Substitutions in a minibinder against an Actinomycetes HEAT repeat protein

The binder covered a mixed surface on its target, a HEAT repeat domain-containing protein from Actinomycetes. A loop presented methionine, valine and phenylalanine side chains, and neighbouring helices added further nonpolar residues, a basic patch and several acidic groups.

Target sequence: MCGIDAAAKEAAVSEFLDRHPHTRTDRSDHPALRGCAEIRWSDFSGCPAGLPAVFRGLLDEASAPDAERVLTNVLMDGVFHINAALPAALPFLLRLAADQTVPVRKSLLDIVVVAAALCQPVEEDDERAVRLLGSDTAHPERAQCRSAFAEHVSLLRVLMIDRALVNDEDRAILAQVA

Starting sequence of the 74-residue minibinder: MTERERLLRELRDVIEAAERARRRGVLTDEEELLEQQAIRLYRKIRNAPELTGPLAYRARLAIGEFEAAERARQ

Folding the sequences together gives this model.
Amino acid sequence: MCGIDAAAKEAAVSEFLDRHPHTRTDRSDHPALRGCAEIRWSDFSGCPAGLPAVFRGLLDEASAPDAERVLTNVLMDGVFHINAALPAALPFLLRLAADQTVPVRKSLLDIVVVAAALCQPVEEDDERAVRLLGSDTAHPERAQCRSAFAEHVSLLRVLMIDRALVNDEDRAILAQVA
Amino acid sequence: MTERERLLRELRDVIEAAERARRRGVLTDEEELLEQQAIRLYRKIRNAPELTGPLAYRARLAIGEFEAAERARQ
Repeated sequence: MCGIDAAAKEAAVSEFLDRHPHTRTDRSDHPALRGCAEIRWSDFSGCPAGLPAVFRGLLDEASAPDAERVLTNVLMDGVFHINAALPAALPFLLRLAADQTVPVRKSLLDIVVVAAALCQPVEEDDERAVRLLGSDTAHPERAQCRSAFAEHVSLLRVLMIDRALVNDEDRAILAQVA
Repeated sequence: MTERERLLRELRDVIEAAERARRRGVLTDEEELLEQQAIRLYRKIRNAPELTGPLAYRARLAIGEFEAAERARQ
């Protein structure tokens, strides 16, 4: 059903840009977003091209709640799946969650925890799991997400020891990818 | 009534509906999976200091997908 949701994601980003036009300008030298604008986000199925502006919106208290809502809608494909763009978004989510000035850090961490849970392999011979969740072959974003976690494991581990940000249940989930 | 309180009530309703379906022997595999997510989300939202966007989004989806699965079974 990802195709049905793609138009809603495009509309959400377009509406965000209209409400927060300052986010359209690539003024960001912010370390957490280095490289974000160079990614061709529209190459990912169901991902709007305007995602860098949404990320920039997280840096400003006035736009951060809207930015977080839109980002959540883009990066999650229902209860049991992540969007194909999420692995590429992961380094920016981790860097922003680690930045104490970001107003919605906890929400960004919640996206990371969901990704950690949903990227776990589905055993091909577990017929029930394949029927309910789809095979890893049909969902290559799972392995891509695990690779992204591994690539950024040092930052992930720093976040995991922050007891004010990460509770014991979430830490146990993140441990699966650390 | 706050959104947090409303979602907790709706998640509890999902859990109770799944329990009734289980006792009647009609709970589907999809419903069981969604029930397990509803239980997890209920605990997480109840214990969170605040309702975050991702938690609210996941709760709304889990409730809606369970209700759709329930209707399709009937």

The binder met this surface with helix 2, helix 3 and the loop between them. Each variant was built on, and compared with, the best design so far, called the parent. All structures and binding effects described here were computed, and only experiments could confirm them.

The first substitution, p.Asp29Gln, replaced a helix 2 aspartate that lay against target Arg128 and Leu132 and formed salt bridges with Arg128 and Arg131. The prediction flagged it as probably far looser than the parent, and no reliable binding arrangement emerged. Glutamine can form hydrogen bonds but lacks the negative charge that presumably suited this basic patch.

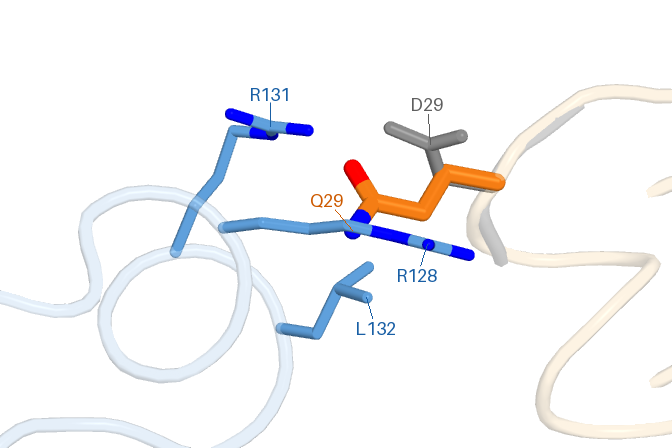
The p.Asp29Gln variant overlaid on the parent's pose, with the old side chain gray, the new one orange, and target Arg128, Arg131 and Leu132 blue. Throughout, dashed lines are the polar contacts of just the one model drawn; a bond that most other predictions lack is treated as absent in the text.

Next, p.Glu32Asn was paired with p.Leu61Phe. Binder Glu32, in helix 2, had a salt bridge to target Arg128, while Leu61, in helix 3, touched target Gly78 and Val79. The variant was predicted to bind far worse and could not be placed with confidence. Either the lost charge or a bulky ring against the target loop could have been responsible.

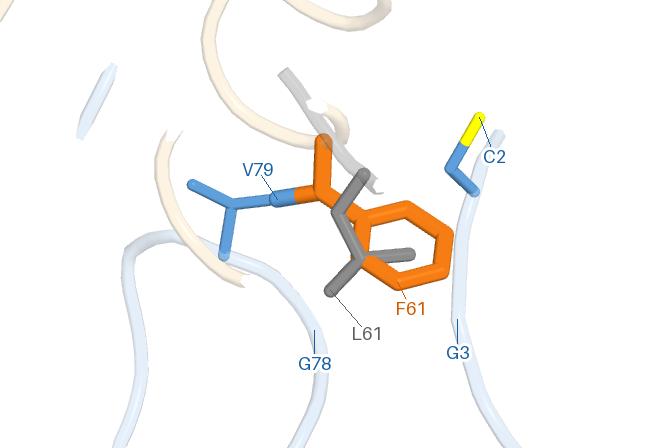
The p.Leu61Phe substitution beside target Cys2, Gly3, Gly78 and Val79.

In helix 3, p.Tyr57Phe removed the hydroxyl from a tyrosine that rested on target Thr72 and Met76 and hydrogen-bonded to the Met76 backbone. Against the parent, it won on predicted binding and was carried forward. Phenylalanine lost the hydrogen bond but also reached target Ile4 and Asn73. Elsewhere, hydrogen bonds appeared from the binder's Gly53 backbone to target Glu68, and from binder Glu65 to the target's Val79 backbone. The helix may have settled more favorably.

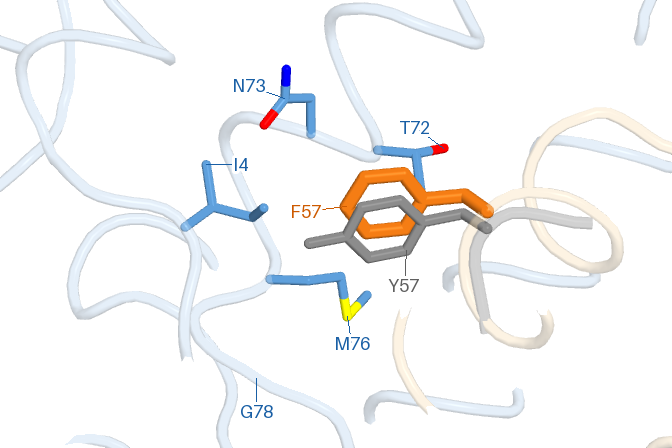
The p.Tyr57Phe substitution among target Ile4, Thr72, Asn73 and Met76.

Beside it, p.Arg58His replaced an arginine that touched target Val114 and hydrogen-bonded to the Val79 backbone. This yielded a tighter modelled binder, which became the parent. Histidine kept both interactions and added packing against target Met76 and Val79. Binder Leu33 gained contact with target Leu133, and binder Ala62 replaced Leu61 against Val79. A compact polar ring probably fitted these nonpolar surroundings better than a long, charged chain.

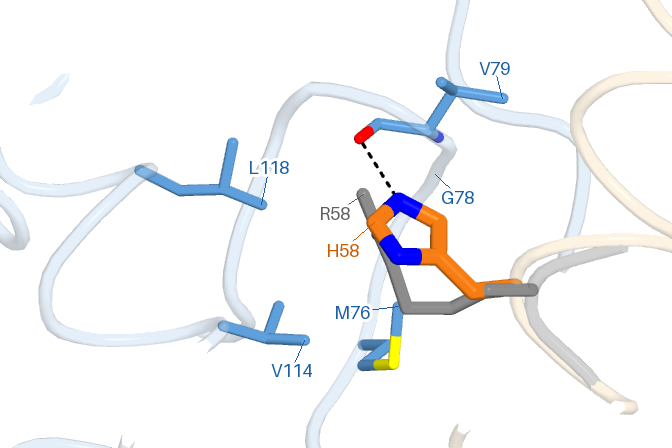
The p.Arg58His substitution with target Met76, Val79 and Val114.

With p.Asp29Tyr, an aromatic side chain took the place of the aspartate that paired with target Arg128 and Arg131. Computed binding was greatly reduced. Tyrosine still leaned on target Arg128 and Leu132, but the salt bridges were gone, suggesting that packing could not stand in for charge here.

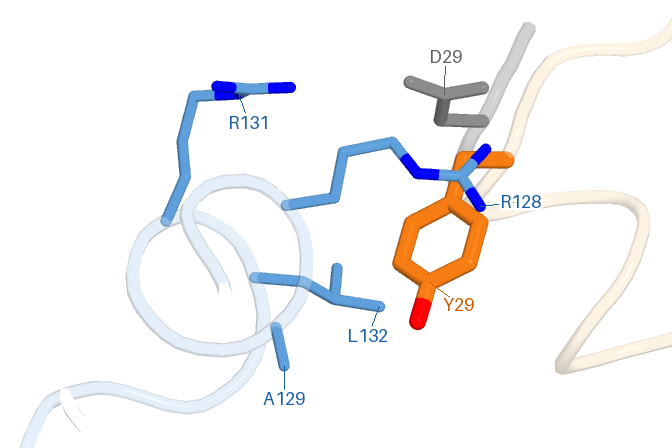
The p.Asp29Tyr substitution near target Arg128, Arg131 and Leu132.

The substitution p.Phe57Trp enlarged the ring that touched target Ile4, Thr72, Asn73 and Met76. Binding was expected to be about unchanged, and the parent stayed. Tryptophan reached target Gly78 and hydrogen-bonded to Asn73, but lost Ile4, while binder Glu65 lost its hydrogen bond to the target loop. Gains and losses may have cancelled.

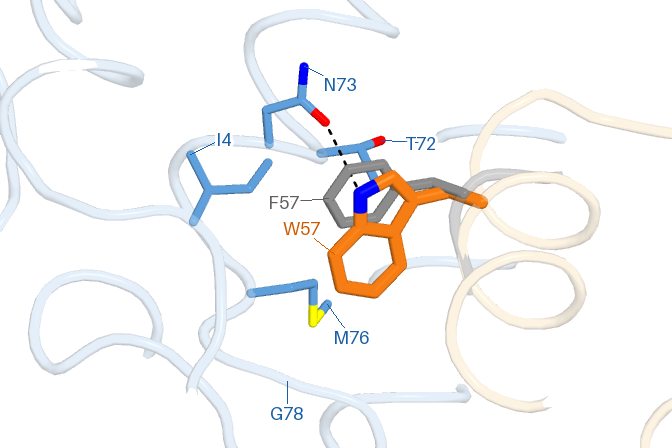
The p.Phe57Trp substitution among target Ile4, Thr72, Asn73, Met76 and Gly78.

Another variant combined p.Thr52Leu and p.His58Phe. Thr52, in the binder's loop, touched target Lys106 and Ser107 and hydrogen-bonded to Asp110. Binder His58 sat among target Met76, Val79 and Val114, bonded to the Val79 backbone. The calculation flagged the pair as probably much looser than the parent and gave no dependable complex. Neither new side chain can make those hydrogen bonds, a plausible cause, though their effects could not be separated here.

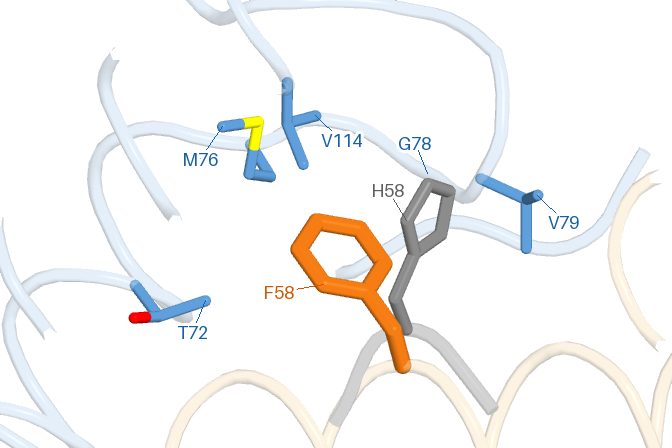
The p.His58Phe substitution beside target Thr72, Met76, Val79 and Val114.

In p.Phe57Gln, a flexible amide replaced the ring lying on target Ile4, Thr72, Asn73 and Met76. This variant bound far worse in the prediction. Glutamine kept Thr72 and hydrogen-bonded to Asn73, but lost Ile4 and Met76. A polar contact apparently could not make up for a ring covering the methionine.

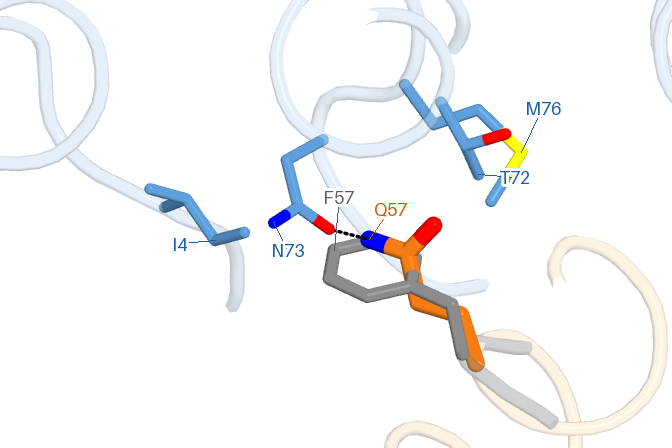
The p.Phe57Gln substitution with target Ile4, Thr72, Asn73 and Met76.

On helix 2, p.Asp29Trp came together with p.Leu33Ile. The aspartate had paired with target Arg128 and Arg131, and the leucine had nestled against target Phe80, Leu132 and Leu133. Against the parent, the variant lost heavily on predicted binding, and its position on the target was uncertain. Losing the acid would fit the earlier results at position 29, so the effect of the beta-branched isoleucine remained unknown.

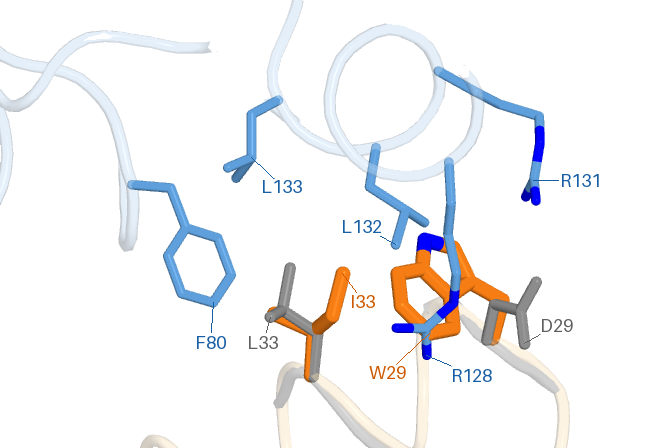
The p.Asp29Trp and p.Leu33Ile substitutions overlaid on the parent's pose, with target Phe80, Arg128, Arg131, Leu132 and Leu133.

The loop substitution p.Thr52Tyr replaced the threonine that sat by target Lys106 and Ser107 and hydrogen-bonded to Asp110. It yielded a far looser computed binder, with no trustworthy placement. Tyrosine also carries a hydroxyl, but much farther from the backbone, so the site probably needed a short polar side chain.

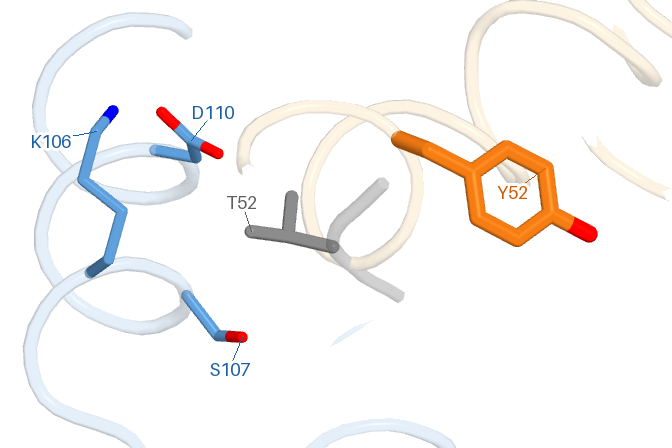
The p.Thr52Tyr variant overlaid on the parent's pose, with target Lys106, Ser107 and Asp110.

With p.His58Lys, a flexible cation replaced the ring between target Met76, Val79 and Val114. Predicted binding was sharply reduced. Lysine kept the Val114 contact and the hydrogen bond to the Val79 backbone but, like the original arginine, did not pack against Met76 or Val79. The hydrogen bond alone therefore seemed insufficient to explain the advantage of histidine.

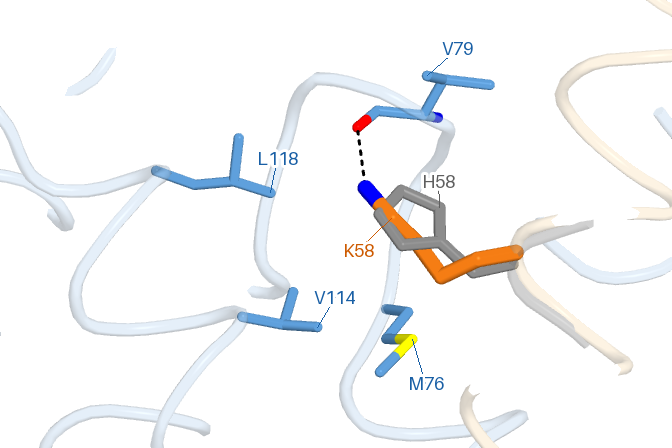
The p.His58Lys substitution near target Met76, Val79 and Val114.

The next variant joined p.Phe57Tyr with p.Glu67Arg, both in helix 3. The phenylalanine had touched target Ile4, Thr72, Asn73 and Met76, whereas the glutamate had no consistent target contact. The pair was expected to strengthen binding, and both were carried forward. The restored tyrosine kept those contacts except Ile4, Arg67 found no lasting partner on the target, and binder Arg43 gained a salt bridge to target Glu169. These contacts did not clearly explain the result, since phenylalanine had earlier beaten tyrosine. An indirect effect of the charge reversal was possible, but it was not tested alone.

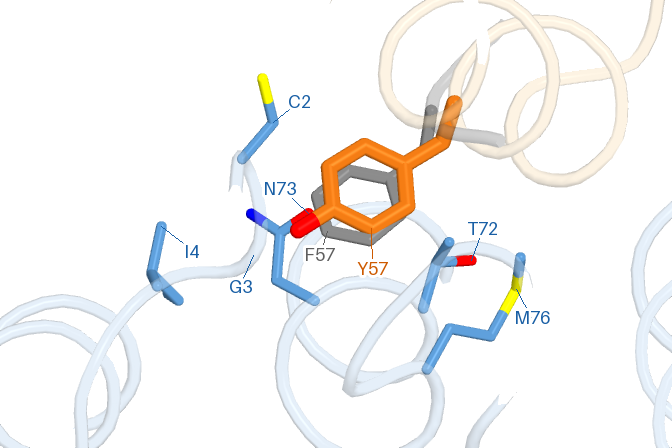
The p.Phe57Tyr substitution among target Ile4, Thr72, Asn73 and Met76.

Then p.Arg40Lys was combined with p.Glu65Arg. Binder Arg40, in helix 2, only grazed target Glu169, while Glu65, in helix 3, touched target Met1 and Val79 and hydrogen-bonded to the Val79 backbone. The prediction marked this variant as probably indistinguishable from the parent, which was kept. Lys40 remained marginal, and Arg65 lay against target Cys2 and Val79 without the hydrogen bond, suggesting that this bond was dispensable.

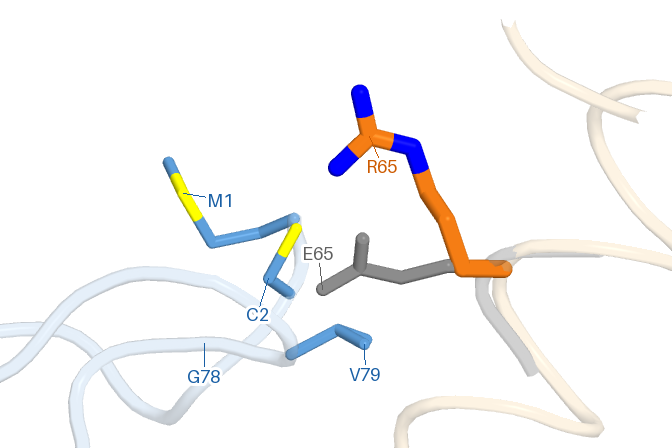
The p.Glu65Arg substitution beside target Met1, Cys2 and Val79.

On its own, p.His58Phe exchanged the ring that contacted target Met76, Val79 and Val114 for a nonpolar one. The variant was modelled to bind worse. Phenylalanine touched target Thr72, Met76 and Val114, but lost both the packing and the backbone hydrogen bond at Val79. Histidine probably did best by supplying a ring and a hydrogen bond donor together. The drop was smaller than when p.Thr52Leu was included, hinting at a cost from that substitution too, although the parents differed.

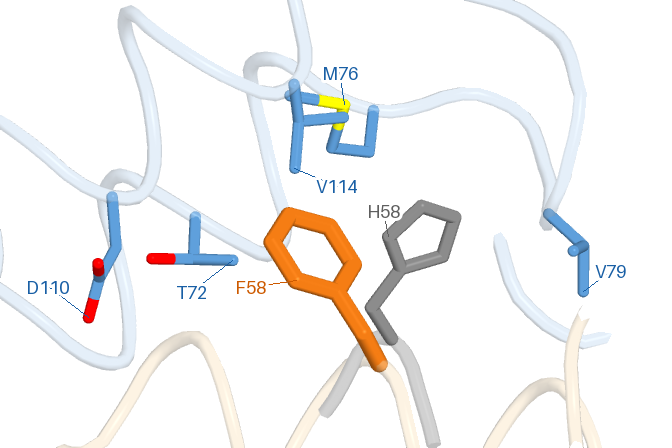
The p.His58Phe substitution with target Thr72, Met76, Val79, Asp110 and Val114.

The substitution p.Tyr57His put a smaller ring where tyrosine met target Thr72, Asn73 and Met76. Against the parent, it roughly tied on computed binding and was not adopted. Histidine preserved those contacts and hydrogen-bonded to Asn73 and the Met76 backbone. Ring packing seemed to matter more here than added hydrogen bonds.

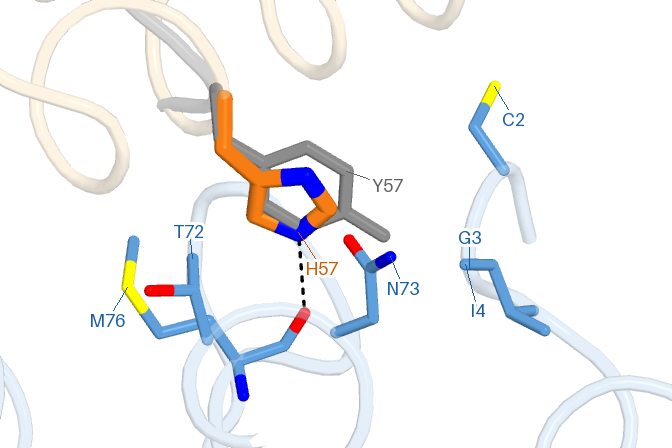
The p.Tyr57His substitution near target Thr72, Asn73 and Met76.

In helix 2, p.Leu33Phe was paired with p.Arg43Gly. The leucine had touched target Phe80, Leu132 and Leu133, and the arginine had formed the salt bridge to target Glu169. Together the substitutions yielded a looser predicted binder. Phenylalanine kept the leucine's contacts and added target Arg128 and Ala129, while glycine scarcely reached Glu169. The lost salt bridge, glycine's tendency to destabilize helices, or crowding by the ring could each have contributed.

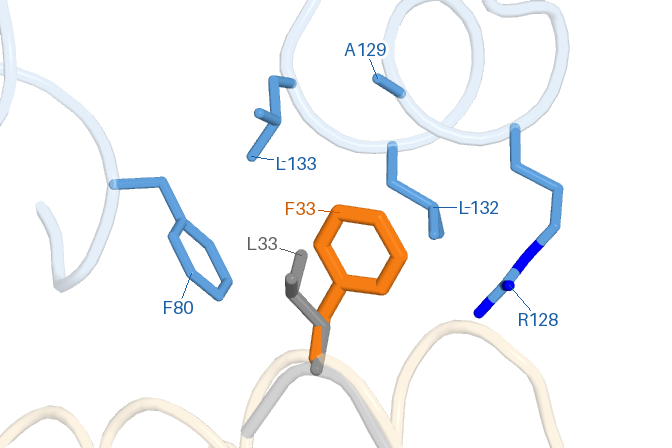
The p.Leu33Phe substitution among target Phe80, Arg128, Ala129, Leu132 and Leu133.

With p.Leu34Ile, the branching changed on a helix 2 side chain that touched target Val79 and Phe80. Modelled binding was about maintained, and the parent was retained. Isoleucine kept only Phe80, while binder Leu61 gained contact with target Met76, perhaps offsetting the loss.

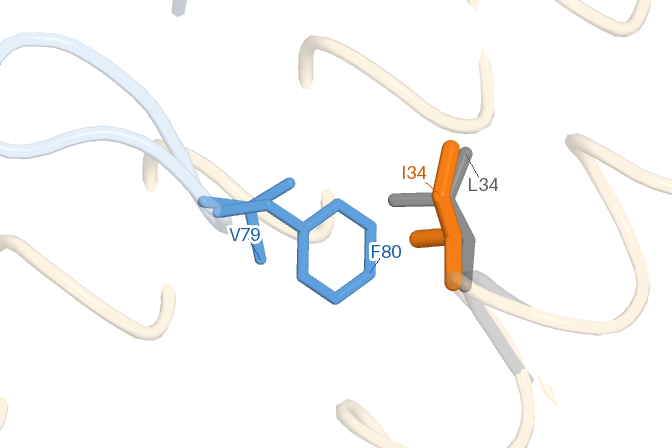
The p.Leu34Ile substitution beside target Val79 and Phe80.

The best design overall was the variant made by p.Phe57Tyr and p.Glu67Arg. Because position 57 had returned to tyrosine, it differed from the start only by p.Arg58His and p.Glu67Arg. It was predicted to bind far better than the start, with a confidently modelled interface.

Final sequence: MTERERLLRELRDVIEAAERARRRGVLTDEEELLEQQAIRLYRKIRNAPELTGPLAYHARLAIGEFRAAERARQ

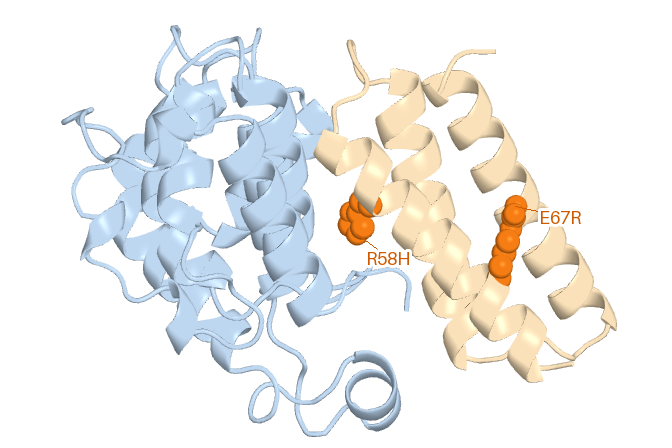
The whole final complex, with the target pale blue, the binder pale orange, and the side chains that differ from the start as orange spheres.

Around the target's nonpolar loop, the predictions favored rings on binder helix 3. Position 57 accepted tyrosine, phenylalanine, tryptophan or histidine over target Thr72 and Met76, but not glutamine. Position 58 was more selective: histidine, which both packed against the loop and hydrogen-bonded to its backbone, was preferred to arginine, lysine and phenylalanine. Binder Leu33, Leu34, Gln37, Pro54, Leu61 and Ala62 supplied further packing, though their individual importance was not established.

Beyond that patch, the predictions favored an acid at binder position 29, facing target Arg128 and Arg131, and a small hydrogen-bonding residue, threonine, at position 52 beside target Asp110. Neutral replacements at 29 and bulky ones at 52 were the clearest things to avoid. Keeping binder Glu32 opposite target Arg128 and binder Arg43 opposite target Glu169 also looked favorable, as did binder Arg67, but the evidence for each came only from paired substitutions. Binder positions 34, 40 and 65 tolerated the changes tried, with no predicted gain.